# Ribosomal processing cysteine protease Prp (Terrabacteria group)

Target sequence: MIKVRVTKENDLVLGVKLLGHAMYANRGKDIVCSAASSIVTTTINGILSLNEEGLSYEVTKDGLTISNISSDLTIQKLINNMISLLKELEESYPANVEVK

Starting binder sequence: MSFEDVFKSFAETLDPEYKEVLEIFEKAAKSGNPEEFEEVVKKAKESGIDPPLTPVFAAFAAIFRALS

This is the structural model for those sequences.
């Protein structure tokens, strides 16, 4: 199961943490896990392409942590889009993805 | 990691039966045209293609539109 934890303050997303799956370490045929990872990495790459200081991320043994997310409106829209797409995966595969 | 690398990593997890859909998506990705990505997302939803594919395509579409 991939657990997604969202940290917000005053309608701004401050951080997103993915637990239970390393970004590039899962070589299995778990399409849901791979889809979640692809959604997140695409969004990270896109935001950093717009602004190299738009967020920070760290790949850990337990997953991936996104922090220092810019309050810029475009970056916030893209982060919220990412969260919405992860919630779509949760709706279809509630045993594989949990978003809180 | 490049957007192409992200796509290739995702594509490697898919059964061969998704090959045609992935070829359409890859063509859209290489064009860099956000409207082509949006068409792939729309087509995927209309045909009832596997739900994990549609959110991935939507993520790429949103990013390429923001970069354009």
């Amino acid at each position: 199961m991939i657990k997604v934890r969202v940290t917000k303050e005053n309608d701004l997303v401050l951080g997103v943490k993915l637990l239970g799956h390393a970004m590039y370490a899962n070589r299995g045929k778990d399409i849901v896990c791979s889809a979640a990872s692809s959604i997140v990495t695409t969004t990270i790459n896109g935001i950093l392409s717009l602004n190299e200081e738009g967020l920070s991320y760290e790949v850990t043994k337990d997953g991936l942590t996104i922090s220092n997310i810019s309050s810029d409106l475009t970056i916030q829209k893209l982060i919220n889009n990412m969260i919405s797409l992860l919630k779509e995966l949760e709706e279809s595969y509630p045993a594989n993805v949990e978003v809180k | 990691m490049s957007f192409e690398d992200v796509f290739k990593s995702f594509a490697e997890t898919l059964d061969p039966e998704y090959k045609e859909v992935l070829e359409i998506f890859e063509k859209a990705a290489k064009s860099g045209n956000p409207e082509e990505f949006e068409e792939v997302v729309k087509k995927a939803k209309e045909s009832g293609i596997d739900p994990p594919l549609t959110p991935v395509f939507a993520a790429f579409a949103a990013i390429f539109r923001a970069l354009s």

Every structure and every binding effect described here is computed; nothing has been measured in a laboratory.

## Binder helix 4 against target Thr42 and Leu85

Trial 1 is Phe60→Leu, and this variant is predicted to bind the target far less avidly than the best design so far, which at this point is the starting design. Phe60 sits on the binder's helix 4, where its aromatic ring packs against the target's Thr42. With leucine there, the model cannot settle on a reliable placement, so the new contacts cannot be read. Leucine is still hydrophobic but is smaller and has no ring, and the likely inference is that hydrophobicity alone does not satisfy this position. The binder keeps Phe60.

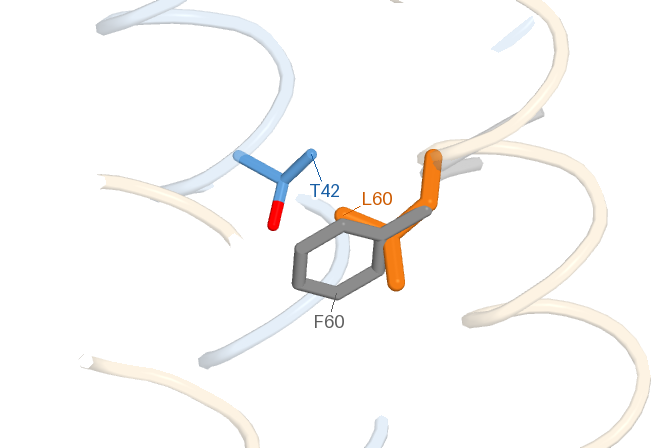
Phe60→Leu on the binder, with the old side chain in gray, the new one in orange and the target's Thr42 in blue. These views use one predicted model apiece and draw its polar contacts as dashes; a bond that most other predictions lack is treated as absent in the text.

Trial 2 is Phe60→Trp, the same position with a larger aromatic: a predicted regression from the best design so far. The tryptophan still packs on the target's Thr42 and adds hydrogen bonds to the target's Ser38 and Thr42. Elsewhere, the binder's Val6 loses its packing on Ser38. The new hydrogen bonds evidently do not make up the difference in the prediction. One plausible reading is that tryptophan is too bulky here, so that phenylalanine suits the site better than either a smaller or a larger side chain. Phe60 stays.

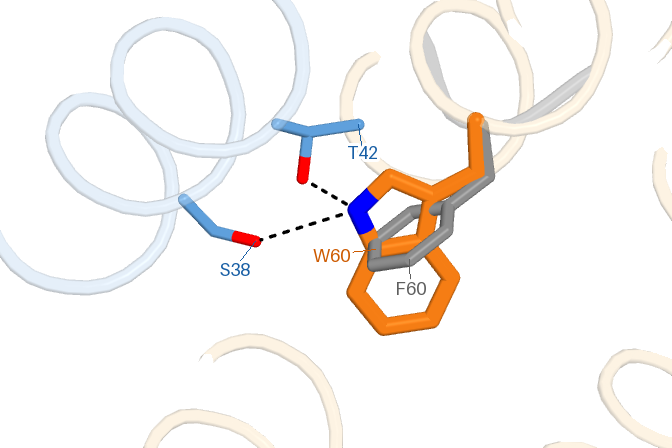
Phe60→Trp on the binder, shown with the target's Ser38 and Thr42.

Trial 3 is Ala58→Ile, which is predicted to impair binding. Ala58 also lies on helix 4, and its small methyl group packs against the target's Leu85. The model gives no dependable position for the isoleucine, so its contacts stay unknown. Isoleucine is hydrophobic, as Leu85 is, so polarity is not the obvious problem; the added bulk may be. Ala58 is retained.

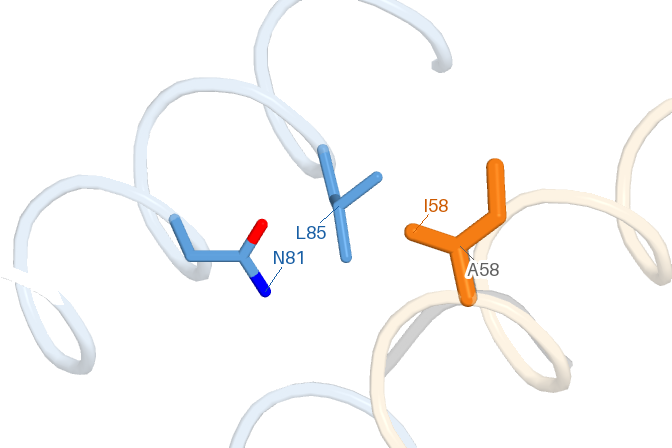
Ala58→Ile on the binder, shown with the target's Asn81 and Leu85.

## The binder loops near target Ile31 and Tyr93

Trial 4 is Asp50→Lys. Flag on this one: a possible no-op for affinity, with the prediction about level with the best design so far. Asp50 is in the loop just before helix 4, and in this design it only grazes the target's Tyr93. The lysine makes no lasting contact with the target at all. Reversing the charge of a residue that does so little at the interface would be expected to change little, which fits the result. The mutation is not carried forward, and Asp50 remains.

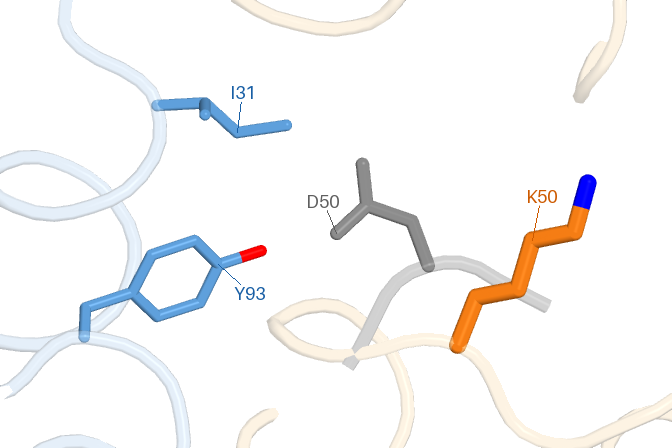
Asp50→Lys on the binder, shown with the target's Ile31 and Tyr93.

Trial 5 is Leu14→Lys, and our model suggests that it hinders recognition of the target. Leu14 lies in the loop after helix 1 and packs on the target's Ile31. The lysine finds no stable contact. The binder's Phe10 and Tyr18 now pack on Ile31 instead, but Phe3, at the other end of helix 1, loses its packing on the target's Thr42, Asn45 and Gly46. The probable reason is that a charged side chain is a poor replacement for a hydrophobic one facing isoleucine. Leu14 is kept.

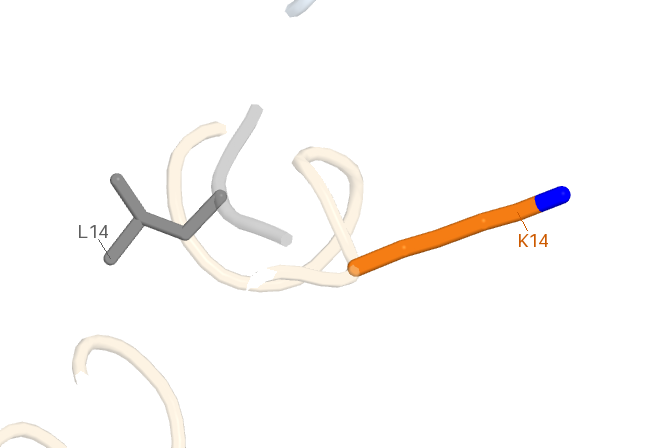
Leu14→Lys, with the old binder laid onto the new pose; no target residue lies close enough to be drawn.

## Binder helix 4 from Pro52 to Ile63

Trial 6 is Ile63→Leu, a variant predicted to bind the target far less avidly than the best design so far. Ile63 is on helix 4 and packs on four target residues: Thr42, Thr43, Gly46 and Leu78. The leucine version has no trustworthy modelled placement, so it is unclear which of these contacts survive. The two side chains have the same size and the same hydrophobic character and differ only in where they branch, so shape is the likeliest cause. Ile63 stays.

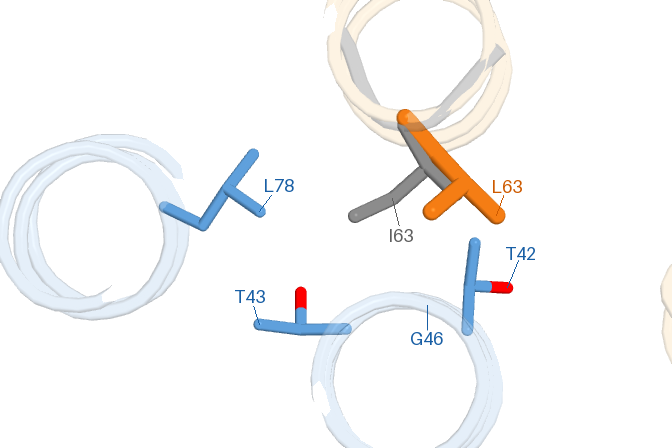
Ile63→Leu on the binder, shown with the target's Thr42, Thr43, Gly46 and Leu78.

Trial 7 combines Leu14→Gln with Pro52→Leu, and is predicted to be a large regression from the best design so far. Leu14 packs on the target's Ile31, while Pro52, at the start of helix 4, packs on Ile31 and Tyr93. Neither new side chain can be placed with confidence. Because the two mutations arrive together, the loss cannot be assigned to either one, though a polar glutamine facing Ile31 may well contribute. Both original residues are retained.

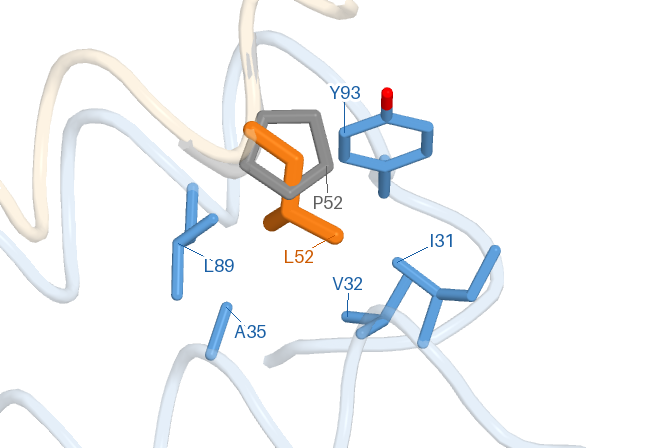
Pro52→Leu on the binder, shown with the target's Ile31, Val32, Ala35, Leu89 and Tyr93.

Trial 8 is Pro55→Leu, which is predicted to give better binding than the best design so far. Pro55 is on helix 4 and packs on the target's Leu85 and Leu89. The leucine keeps Leu89, gives up Leu85 and packs on Glu88 instead, while the binder's Phe10 gains packing on the target's Ile31. Leucine is a longer, more flexible hydrophobic side chain than proline, which may suit the surface around Leu89. This mutation is carried forward, so the best design so far now has Leu55.

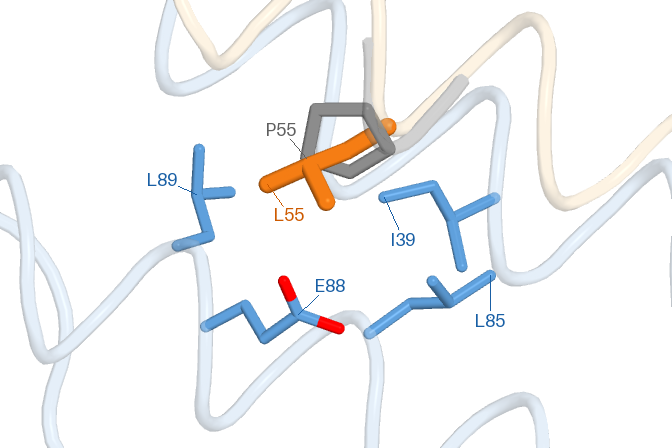
Pro55→Leu on the binder, shown with the target's Ile39, Leu85, Glu88 and Leu89.

Trial 9 combines Ala59→Glu with Ile63→Leu. Flag on this pair: a possible affinity loss, and a large one, in the model's prediction. Ala59 packs on the target's Ile39, and Ile63 on Thr42, Thr43, Gly46 and Leu78. The model leaves both replacements without a reliable position. Ile63→Leu alone is already predicted to be very costly, so the contribution of the glutamate cannot be separated, although a negative charge facing Ile39 looks unfavorable. Neither mutation is kept.

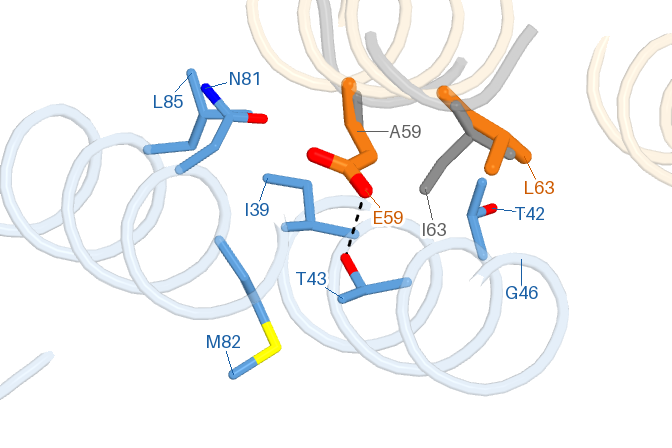
Ala59→Glu and Ile63→Leu on the binder, shown with the target's Ile39, Thr42, Thr43, Gly46, Asn81, Met82 and Leu85.

## Binder helix 1 and the helix 4 core

Trial 10 is Thr13→Ile, and our model suggests that it hinders recognition of the target. Thr13 is near the end of helix 1 and packs on the target's Ser34. The isoleucine makes only glancing contact with Gly28, Lys29, Ile31 and Ser34, and the binder's Phe10 loses its packing on Ser38. Threonine carries a hydroxyl group and isoleucine does not, so the lost polarity beside Ser34 may matter. Thr13 stays.

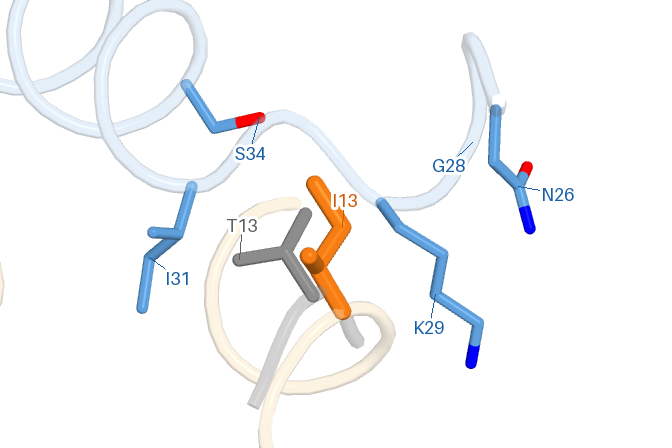
Thr13→Ile on the binder, shown with the target's Asn26, Gly28, Lys29, Ile31 and Ser34.

Trial 11 returns to Phe60→Leu, now with Leu55 in the background, and the variant is again predicted to bind the target far less avidly than the best design so far. Phe60 still packs on the target's Thr42, and the leucine still has no position that can be trusted. The replacement at position 55 does not rescue it, which is consistent with a need for the aromatic ring. Phe60 is kept.

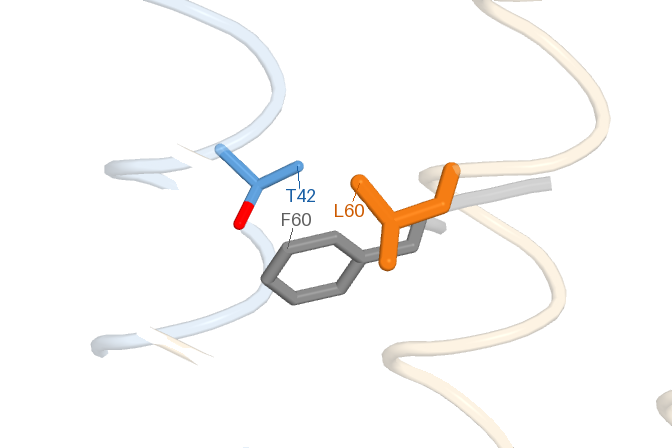
Phe60→Leu on the binder in the Leu55 background, shown with the target's Thr42.

Trial 12 is Ile63→Asn, a predicted regression from the best design so far. Of the four target residues that Ile63 packs on, the asparagine keeps only Thr42, losing Thr43, Gly46 and Leu78. The binder's Val6 gains packing on Thr41, but Phe10 loses Ile31. A polar amide is probably a poor partner for Leu78. Ile63 remains.

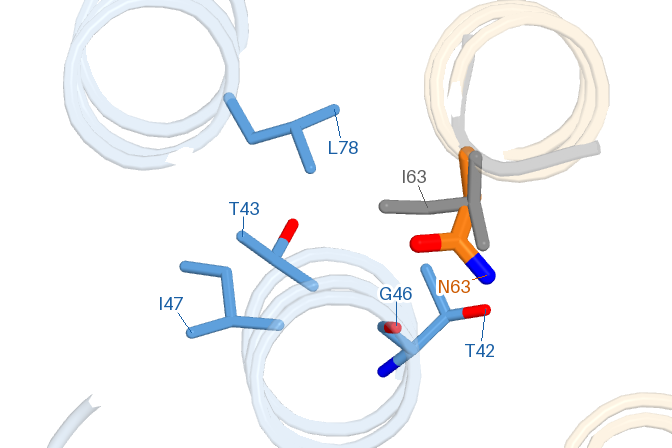
Ile63→Asn on the binder, shown with the target's Thr42, Thr43, Gly46, Ile47 and Leu78.

Trial 13 is Phe10→Leu, which is predicted to make no real difference to binding. Phe10 sits mid-helix 1 and packs on the target's Ile31, Ser34, Ala35 and Ser38. The leucine holds none of these steadily. Met1 also loses its backbone hydrogen bond to Asn45, and Phe3 loses Thr42 and Asn45. On the other side of the ledger, the binder's Lys45 forms a salt bridge with the target's Glu88. That new charge pairing may offset some of the loss, but the contacts do not fully explain an even result. Phe10 is retained.

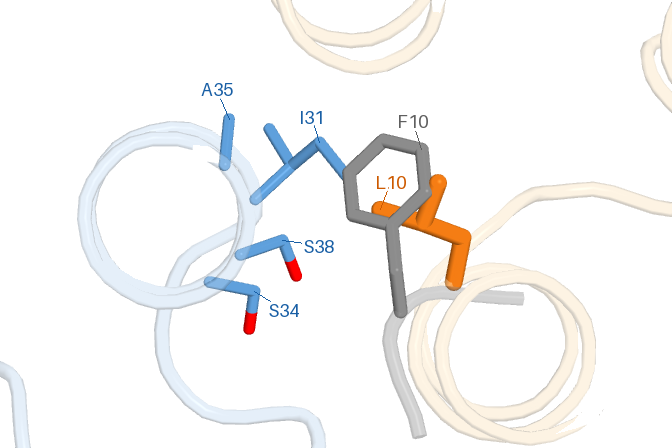
Phe10→Leu on the binder, shown with the target's Ile31, Ser34, Ala35 and Ser38.

## The start of binder helix 4 against target Ala35 and Tyr93

Trial 14 combines Leu22→Gln with Val56→Ala. Flag on this pair: a possible affinity gain, and a large one, in the model's prediction. Leu22, on helix 2, has no steady contact with the target, and neither does the glutamine. Val56, on helix 4, packs on the target's Ala35 and Ser38; the alanine keeps Ala35 only. Elsewhere, Met1 exchanges its backbone hydrogen bond to Asn45 for packing on Asn45 and Tyr57, and Asp50 packs on Ile31, while Val6 loses Ser38 and Phe10 loses Ile31. The smaller alanine may let the helix sit differently, but no trial separates the two mutations, so neither earns the credit alone. Both are carried forward.

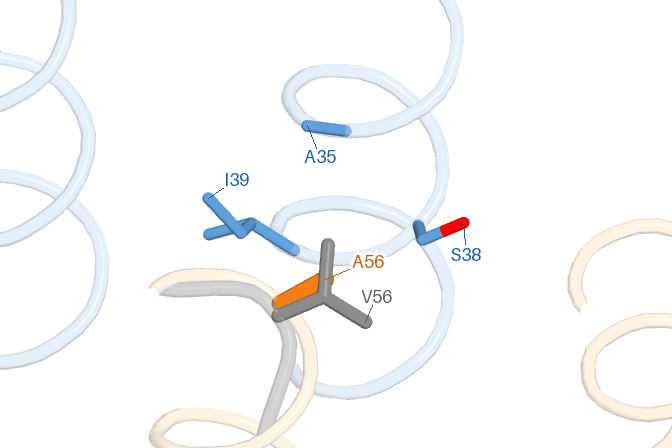
Val56→Ala on the binder, shown with the target's Ala35, Ser38 and Ile39.

Trial 15 is Pro52→Ala, and our model suggests that it enhances recognition of the target. In the best design so far, Pro52 packs on the target's Ile31, Val32, Leu89 and Tyr93. The alanine touches Ile31, Ala35, Leu89 and Tyr93 only lightly, yet Asp50 gains a hydrogen bond to Tyr93. The smaller side chain possibly makes room for that bond, which would offset the lost packing. This mutation is carried forward too.

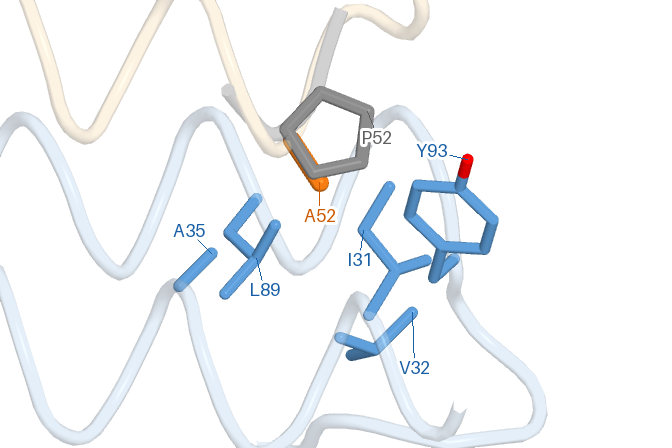
Pro52→Ala on the binder, shown with the target's Ile31, Val32, Ala35, Leu89 and Tyr93.

Trial 16 is Pro51→Lys, a variant predicted to bind the target about as well as the best design so far. Pro51, where helix 4 begins, lightly touches the target's Ser92 and Tyr93, and the lysine packs on both. Asp50 loses its hydrogen bond to Tyr93, while the backbone of Ala52 gains one to the same residue. One hydrogen bond replacing another may be why the prediction stays level. Pro51 is kept.

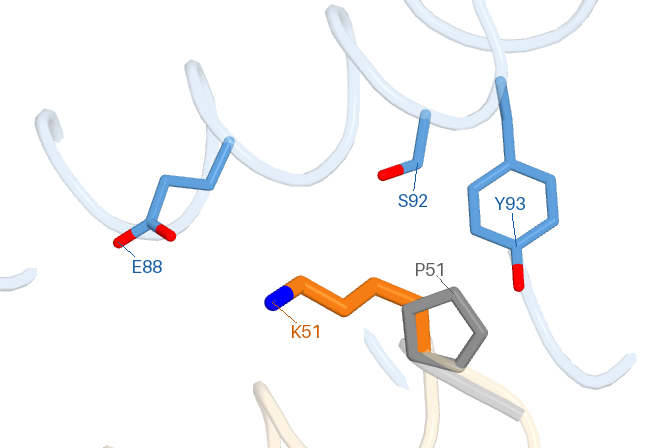
Pro51→Lys on the binder, shown with the target's Glu88, Ser92 and Tyr93.

## The final design

The overall best is the design from trial 15, which carries Pro55→Leu, Leu22→Gln, Val56→Ala and Pro52→Ala. It is predicted to bind far more strongly than the starting design, and its modelled interface is confident.

Final binder sequence: MSFEDVFKSFAETLDPEYKEVQEIFEKAAKSGNPEEFEEVVKKAKESGIDPALTLAFAAFAAIFRALS

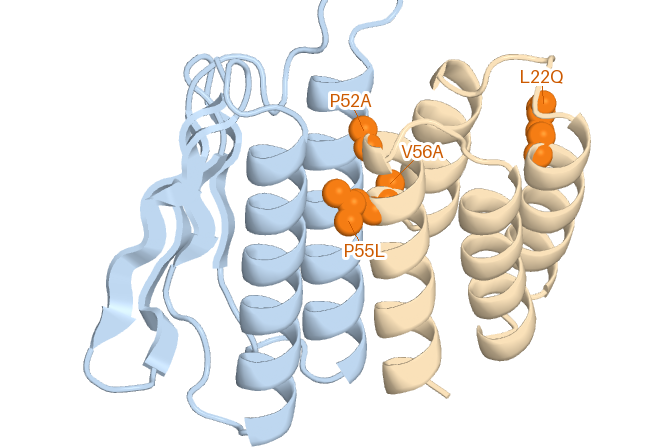
The whole final complex, with the target in pale blue, the binder in pale orange and the side chains that differ from the start as orange spheres.

## What this target wants from a binder

The predictions favor a binder whose helix 4 carries most of the interface. Position 60 wants phenylalanine beside the target's Thr42 and Ser38: leucine is predicted to be much worse, and tryptophan worse despite its extra hydrogen bonds. Position 63 wants isoleucine against Thr42, Thr43 and Leu78, since both leucine and asparagine are predicted to lose affinity. Position 55 favors leucine over proline, next to Glu88 and Leu89.

Small side chains look best at several other points on this helix. Alanine is favored over isoleucine at position 58 and over proline at position 52. Alanine at position 56 belongs to a strongly favored pair, but its own share is unknown. Alanine at position 59 packs on Ile39; glutamate there was tried only alongside a costly change, so the case against it is incomplete.

On and after helix 1, threonine at position 13 is preferred to isoleucine beside Ser34, and leucine at position 14 to lysine near Ile31. Position 10 appears to tolerate either phenylalanine or leucine.

At the edge near Tyr93, position 51 accepts proline or lysine. Position 50 seemed indifferent to a charge reversal in the starting design, but its aspartate hydrogen-bonds to Tyr93 in the final one, so that early result may no longer hold. Above all, the predictions advise against putting a charge where Leu14 meets Ile31, and against replacing Phe60 or Ile63, even with another hydrophobic residue.